# Fitting a minibinder to a charged surface on an IS200-like transposase

This site mixes acidic and basic side chains with hydrophobic patches and exposed loop backbone. A binder has to cover the nonpolar surface while compensating any polar groups it takes out of water. The target is a transposase IS200-like domain-containing protein from Cytophagales, and the binder is a 66-residue helical miniprotein. All structures and binding outcomes here are computed predictions, not experimental measurements.

Target: MKIEYARNLPHLQYVGATFFVTFCLKGSLPAAVVQQLIAERDRAIKVLKEKNTEGFSEEVYKEQKRYFARIERTLDSGQYGHDWLKEPAVAEIVSKRLRDADGTGYELLAYCIMPNHVHLVVDSAIQLDTLQPEEEVSSANYRQLYQTLKVIKGGSAFEANKLLWRTGPFWQPESYDHYVRDPDELKRIINYTLQNPVKAGLVNDWQDWPYTYLSERV

Starting binder: SDDDDVEEFFGKSPKNRKPLSDAEYVRLYLALRRFGYSRSEQRETVYQVRAKGLTVNDKLLAALSR

Folding the sequences together gives this model.
Amino acid sequence: MKIEYARNLPHLQYVGATFFVTFCLKGSLPAAVVQQLIAERDRAIKVLKEKNTEGFSEEVYKEQKRYFARIERTLDSGQYGHDWLKEPAVAEIVSKRLRDADGTGYELLAYCIMPNHVHLVVDSAIQLDTLQPEEEVSSANYRQLYQTLKVIKGGSAFEANKLLWRTGPFWQPESYDHYVRDPDELKRIINYTLQNPVKAGLVNDWQDWPYTYLSERV
Amino acid sequence: SDDDDVEEFFGKSPKNRKPLSDAEYVRLYLALRRFGYSRSEQRETVYQVRAKGLTVNDKLLAALSR
């Protein structure tokens, strides 16, 4: 659930969770567009809070998903910003960073690199595999998703900017994370991730998109 | 519409889920690993424990043992 994940709490949250993550090139989501979408979401949630009805948390979750869907539509349109990820050498830098984190920061389930954004599906439980029976999870032995993403985004931005002879931000600072709550949702999200280049008209079969990945374990 | 897009990505909202504490999740996860559950089986089991509101205790873990 994105609402619980978005809170900046001092303790670990969503230990071992499965996440659907989207992050995009700088400029792909202009501040005015994002601010409007956030304001619409927040107004809807405020109305739900004032109703104080049974199912409030479920309706808030639905509003978070609507917000996420609107973000996705904006990115898929390609209306704003740059498409640097269409360049094979840039896409490969990102692809390598995503795969390099597999097995340590997360178990990599799927990803797709689009011309201006990345969809990533990961399972955080692999970090628990080295715990001793009496050992507790702490910041010393467990990295939260945002820390892993920071390393991936920072390293890929540095390498991509070098390749492109650029300075300045490569990625939007925010990632858009969705906590995957059930196995059927996971299947739909993976299928969405794989079909993204087909929906965008880039290929006719997702297996023909070179920057798509599906784990054999899925 | 926005509702159609939500259902395309996420399906219908899940109902009546009980959150697990981090400690409960870790205890459940490690036990399932010891019992030989695959990753897919682990995800399904955690979902069912949450959906049914079960407490992660010795009785539950004994019932899940293989």

Each candidate carries binder mutations and is compared with the parent sequence, the best design up to that point.

## Candidate 1

Asp22Glu/Arg39Met is predicted to weaken binding greatly and is dropped. In the parent sequence, Asp22 rests against target Val15, while Arg39 lies on target Ile126 and forms salt bridges with target Glu107 and Asp129. Methionine probably suits this acidic patch poorly, but the candidate has no reliable pose, and either mutation could be responsible.

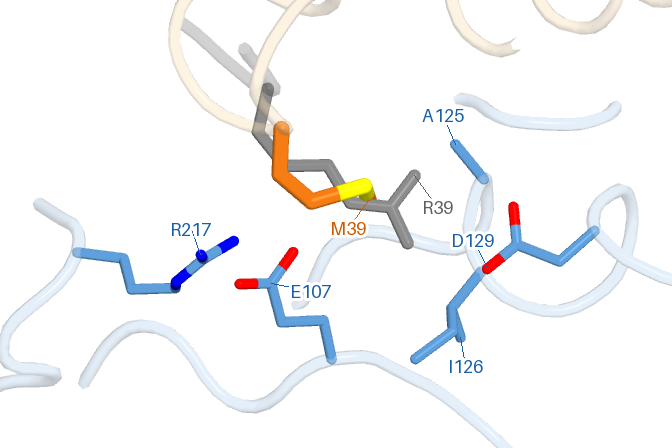
Arg39Met, with the old side chain gray, the new one orange, and target residues including Glu107, Ile126 and Asp129 blue. Each close-up shows one of several predicted models, with close polar atoms joined by dashes; some don't hold up in repeat predictions, and the text doesn't count them.

## Candidate 2

With Arg17Ala/Arg33Pro, the modelled interaction gets much weaker, so the parent sequence stays. The arginines originally pair with target Asp182 and Asp129, respectively. Neither replacement can form a salt bridge, and proline may distort binder helix 2, though the new placement is too uncertain to confirm this.

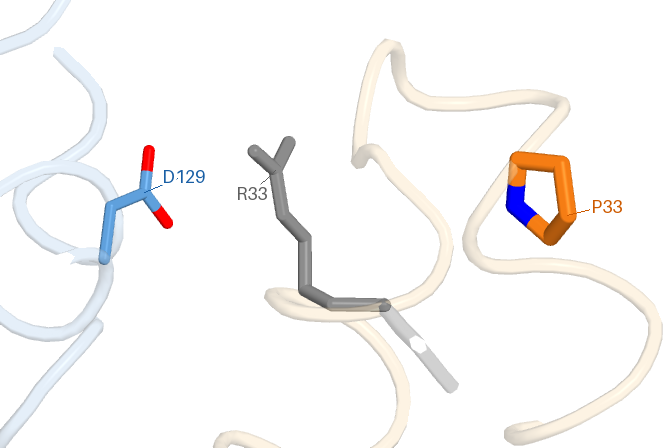
Arg33Pro laid onto the parent pose beside target Asp129.

## Candidate 3

Asp22Glu/Arg39Tyr weakens predicted binding and is discarded. Again the complex cannot be placed with confidence. The penalty is smaller than in candidate 1, which differs only at position 39, perhaps because tyrosine can donate a hydrogen bond to the acidic patch and methionine cannot.

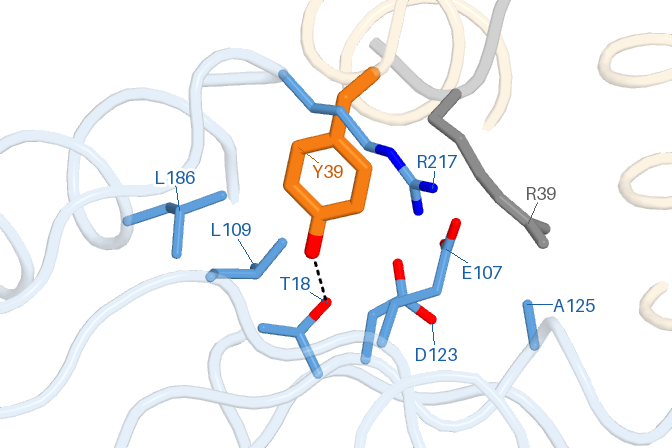
Arg39Tyr near target Glu107, Leu109 and Asp123.

## Candidate 4

Tyr47Leu makes the modelled interaction much stronger and enters the parent sequence. Tyrosine on binder helix 3 contacts target Asp182 and Pro183; leucine keeps both and adds target Val180 and Leu186. A compact, branched side chain appears to fit this hydrophobic patch better than a long phenol. Elsewhere, binder Glu8 gains contact with target Tyr192, while binder Phe10 loses target Ile189.

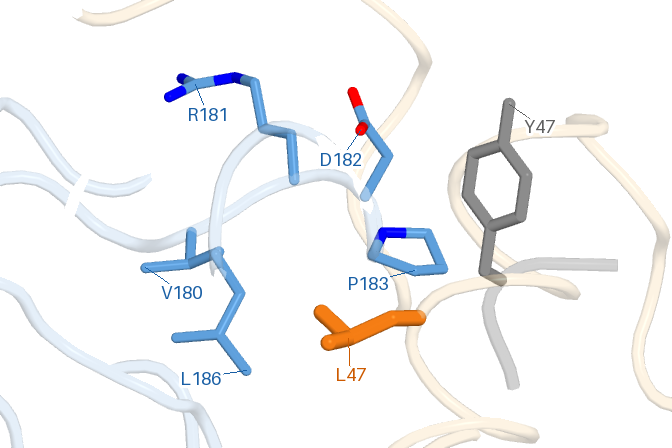
Tyr47Leu among target Val180, Asp182, Pro183 and Leu186.

## Candidate 5

Ser1Trp/Lys15Val leaves predicted binding about the same and is not kept. Tryptophan reaches target Ala69, where serine has no stable partner, and binder position 15 only grazes the target with either residue. Extra packing at a presumably mobile terminus seems to add little.

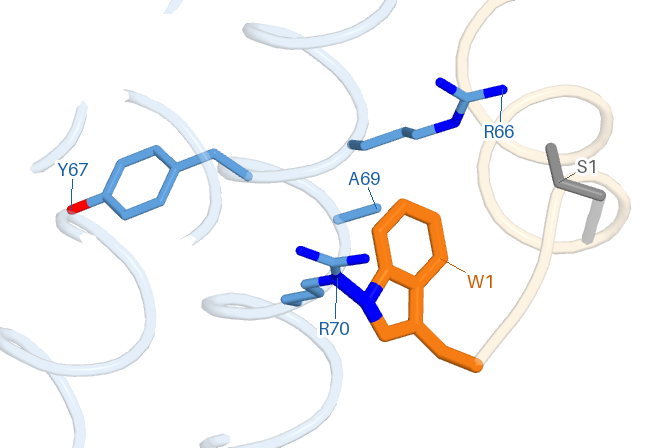
Ser1Trp near target Arg66, Ala69 and Arg70, with the old binder laid onto the new pose.

## Candidate 6

Phe9Ile/Tyr25Arg is predicted to strengthen binding, and both mutations carry forward. Isoleucine on binder helix 1 keeps target Ala69, Glu72 and Tyr192 but gives up Phe20 and Phe68, while neighbouring binder Phe10 regains target Ile189.

On helix 2, the original tyrosine lies along target Val15, Gly16 and Ala17. Arginine stays against Gly16 and hydrogen-bonds to the target's Val15 backbone and Tyr179. Its reach and hydrogen-bond donors plausibly suit this loop, but the gain cannot be assigned to either mutation alone.

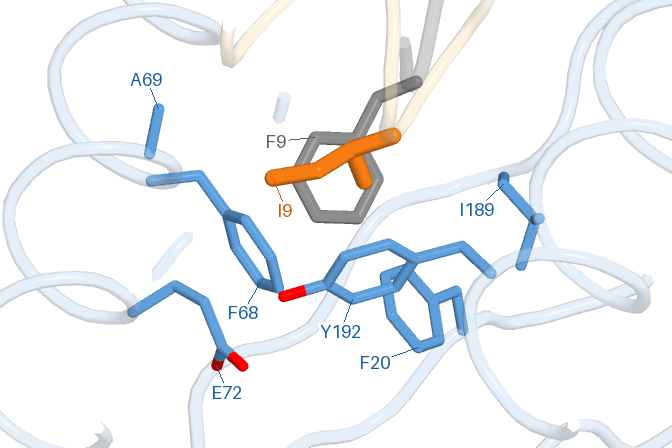
Phe9Ile among target Phe68, Ala69, Glu72 and Tyr192.

## Candidate 7

Asn16Gly/Arg33Pro gives a weaker modelled interaction and is set aside. Binder Arg33 donates hydrogen bonds to the backbone of target Leu128, Asp129 and Leu131, whereas proline makes no lasting contact. Glycine also loosens the binder loop's contact with target Glu58. Lost bonds and helix strain are plausible causes, though the mutations are not separated.

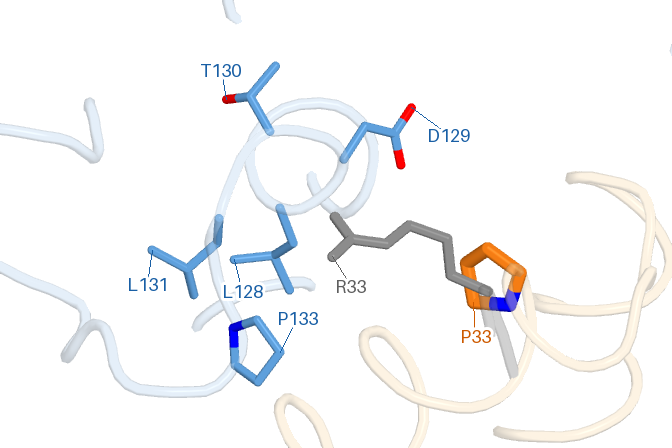
Arg33Pro beside target Leu128, Asp129 and Leu131.

## Candidate 8

Predicted binding becomes far weaker with Phe10Leu/Arg33Glu, and the parent sequence stands. Leucine retains most of phenylalanine's partners, including target Phe68, His178 and Ile189, but loses Glu185. Glutamate forfeits arginine's backbone hydrogen bonds and brings negative charge close to target Asp129. Repulsion probably contributes, although losing the aromatic ring may also matter.

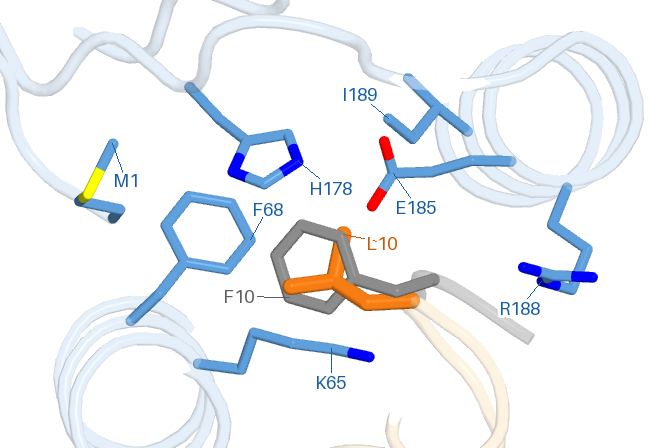
Phe10Leu among target Lys65, Phe68, His178 and Ile189.

## Candidate 9

Arg43His alone is predicted to weaken binding sharply and is rejected. Arginine on binder helix 3 bridges target Glu107 and Asp123 and lies against Leu109. Histidine still touches target Asp123 and hydrogen-bonds to Thr18, but makes neither salt bridge. This position appears to need a long, positively charged side chain.

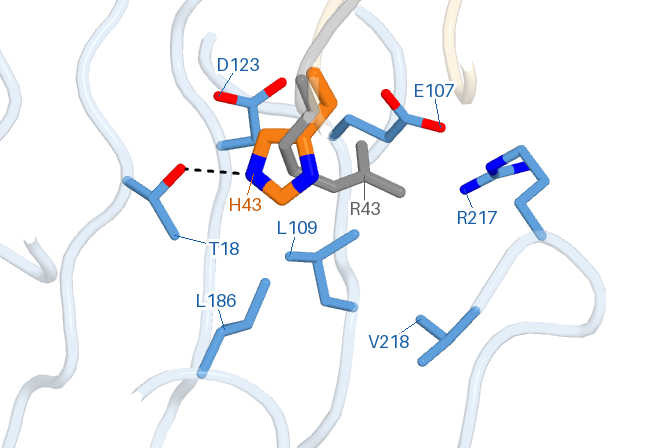
Arg43His near target Thr18, Glu107 and Asp123.

## Candidate 10

The modelled interaction gets weaker with Ile9Glu, so isoleucine stays. Glutamate keeps target Tyr192 and bonds through its backbone to target Arg188, but loses packing against Ala69 and Glu72. Binder Asp2 also releases target Arg66 and Arg70. A carboxylate is probably costly to bury in this partly hydrophobic spot.

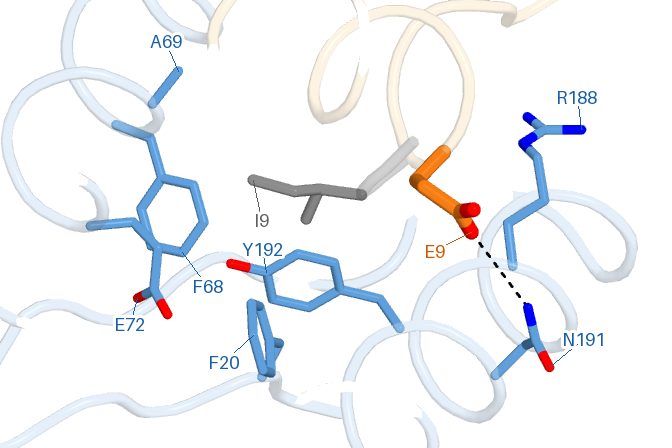
Ile9Glu near target Ala69, Glu72, Arg188 and Tyr192.

## Candidate 11

Arg25Leu is predicted to weaken binding and is not adopted. Leucine only brushes target Val15 and Tyr179, both hydrogen-bond partners of arginine, and binder Asp22 and Val26 lose packing nearby. This single mutation suggests that polar bonds at position 25 help seat helix 2.

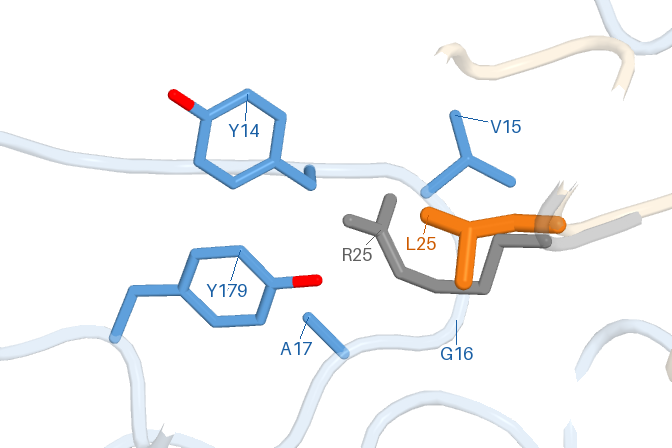
Arg25Leu beside target Val15, Gly16 and Tyr179.

## Candidate 12

Gly11Ala/Arg33Gln weakens the modelled interaction, leaving the parent sequence in place. Binder position 11 has little target contact either way. Glutamine hydrogen-bonds to target Asp129 but does not reproduce arginine's backbone network, possibly because it is shorter. Contacts along helix 1 also shift, so alanine may share responsibility.

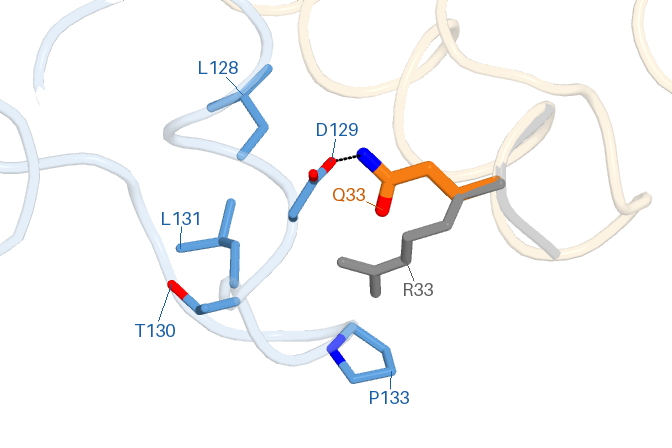
Arg33Gln beside target Leu128, Asp129 and Leu131.

## Candidate 13

With Arg17Ala/Arg50Gln, the modelled interaction gets stronger, giving a new parent sequence. Binder Arg50 sits against the like charge of target Arg181; glutamine instead hydrogen-bonds to that residue's backbone and to target Tyr179. Position 17 hardly engages the target before or after, while binder Pro19 gains packing against target Tyr179 and Arg181. Relief of repulsion is a reasonable explanation, but neither mutation is isolated.

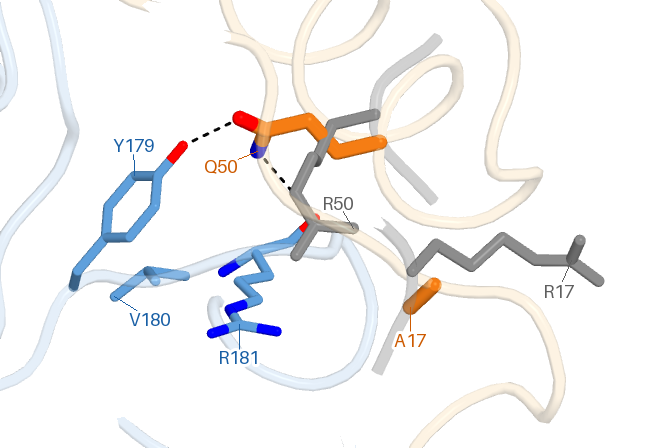
Arg50Gln and Arg17Ala with target Tyr179, Val180 and Arg181.

## Candidate 14

Pro19Tyr/Leu20Met has no clear effect on predicted binding and is not retained. Tyrosine loses proline's contacts with target Tyr179 and Arg181, and methionine, like leucine, only skims Tyr179. These binder loop contacts seem dispensable.

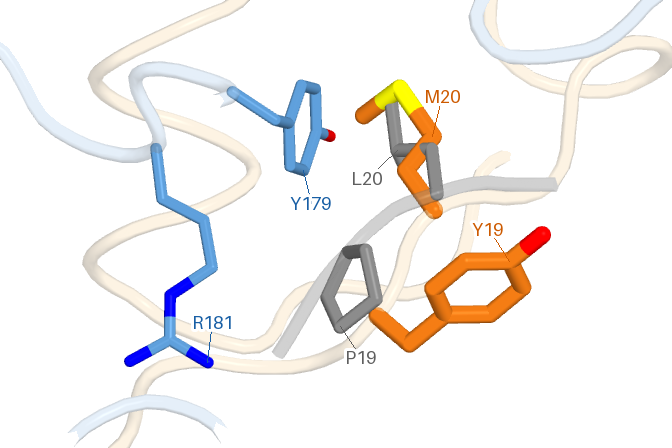
Pro19Tyr and Leu20Met with target Tyr179 and Arg181.

## Candidate 15

Predicted binding holds steady with Arg39His, and arginine remains. Histidine gives up the salt bridges to target Glu107 and Asp129 but keeps Ile126 packing and hydrogen-bonds to Asp129. It also avoids a like-charge approach to target Arg217, which may offset the loss.

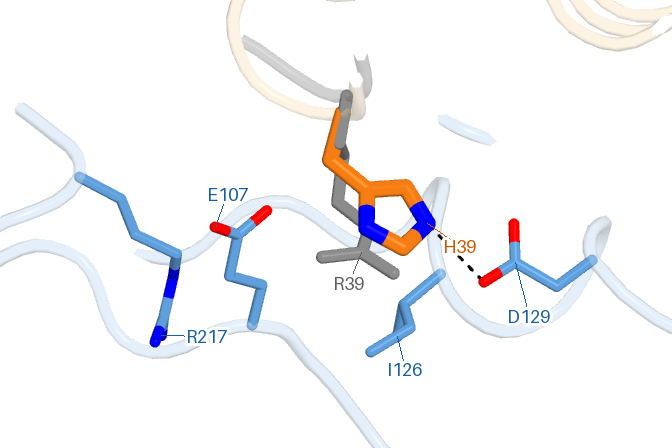
Arg39His among target Glu107, Ile126, Asp129 and Arg217.

## Candidate 16

Tyr29Arg leaves the modelled interaction essentially unchanged and is not carried forward. Both side chains rest on target Ala125 and Leu128, and arginine adds a salt bridge to target Asp123. The cost of desolvating the new charge may cancel its benefit.

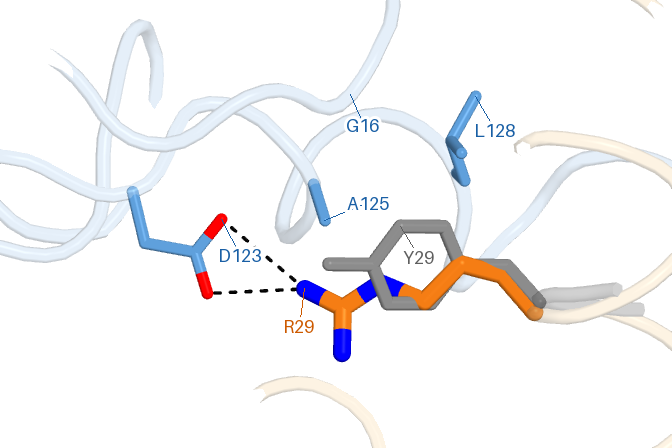
Tyr29Arg near target Asp123, Ala125 and Leu128.

## Candidate 17

Glu44Leu is about neutral for predicted binding, so glutamate stays. Either residue contacts target Pro183, suggesting that greater hydrophobicity offers little here. New hydrogen bonds from binder Tyr29 and Ser40 to the target backbone bring no evident gain.

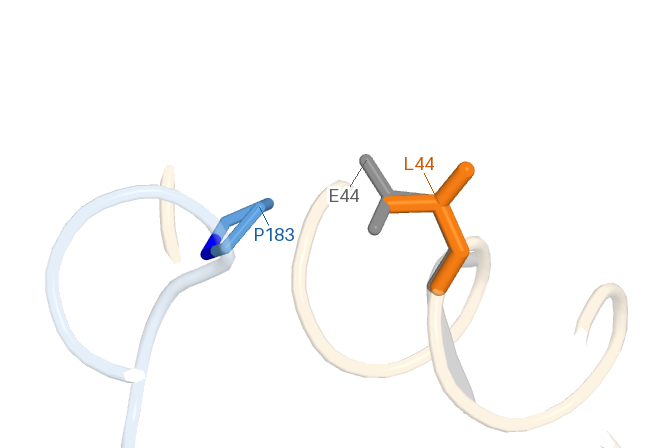
Glu44Leu beside target Pro183.

## Candidate 18

After Ser13Pro/Pro19Ala, the modelled interaction is much the same, and the parent sequence is kept. Binder position 13 loses its hydrogen bond to target Lys65, while Ala19 keeps target Tyr179 but loses Arg181. A regained bond from binder Tyr29 to the target Gly16 backbone may compensate, or these loop contacts may simply matter little.

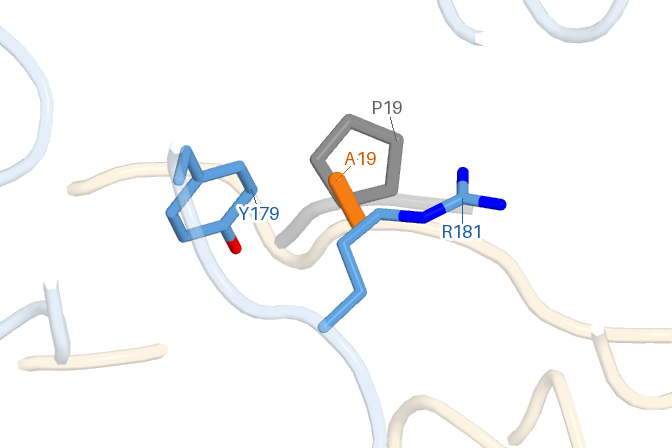
Pro19Ala near target Tyr179 and Arg181.

## What the predictions favor

The best design is candidate 13, which carries Phe9Ile/Arg17Ala/Tyr25Arg/Tyr47Leu/Arg50Gln. It has a confidently modelled interface and is predicted to bind much more strongly than the starting sequence.

Final binder: SDDDDVEEIFGKSPKNAKPLSDAERVRLYLALRRFGYSRSEQRETVLQVQAKGLTVNDKLLAALSR

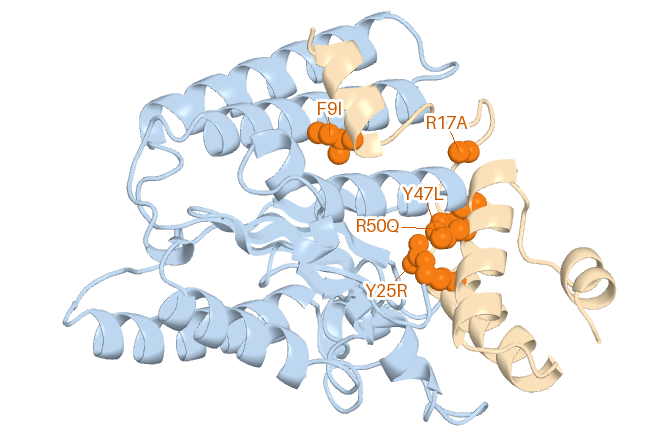
The final complex, with the target pale blue, the binder pale orange, and side chains that differ from the start as orange spheres.

The predictions favor nonpolar side chains fitted to the hydrophobic patches. The clearest case is binder Leu47 against target Val180, Pro183 and Leu186. On helix 1, isoleucine is preferred to glutamate at position 9, and Phe10 packs broadly, though it is never varied alone.

The polar sites favor long hydrogen-bond donors: binder Arg43 for target Glu107 and Asp123, and binder Arg25 for the target Val15 backbone and Tyr179. Paired mutations also support binder Arg33 at the target backbone around Asp129, and neutral Gln50 beside target Arg181.

Binder position 39 accepts arginine or histidine, and positions 1, 13, 15, 19, 20, 29 and 44 tolerate the replacements tried without benefit. The predictions argue against shortening the arginines at 25, 33 and 43, putting proline within helix 2, placing an acid at 9 or 33, or restoring tyrosine at 47.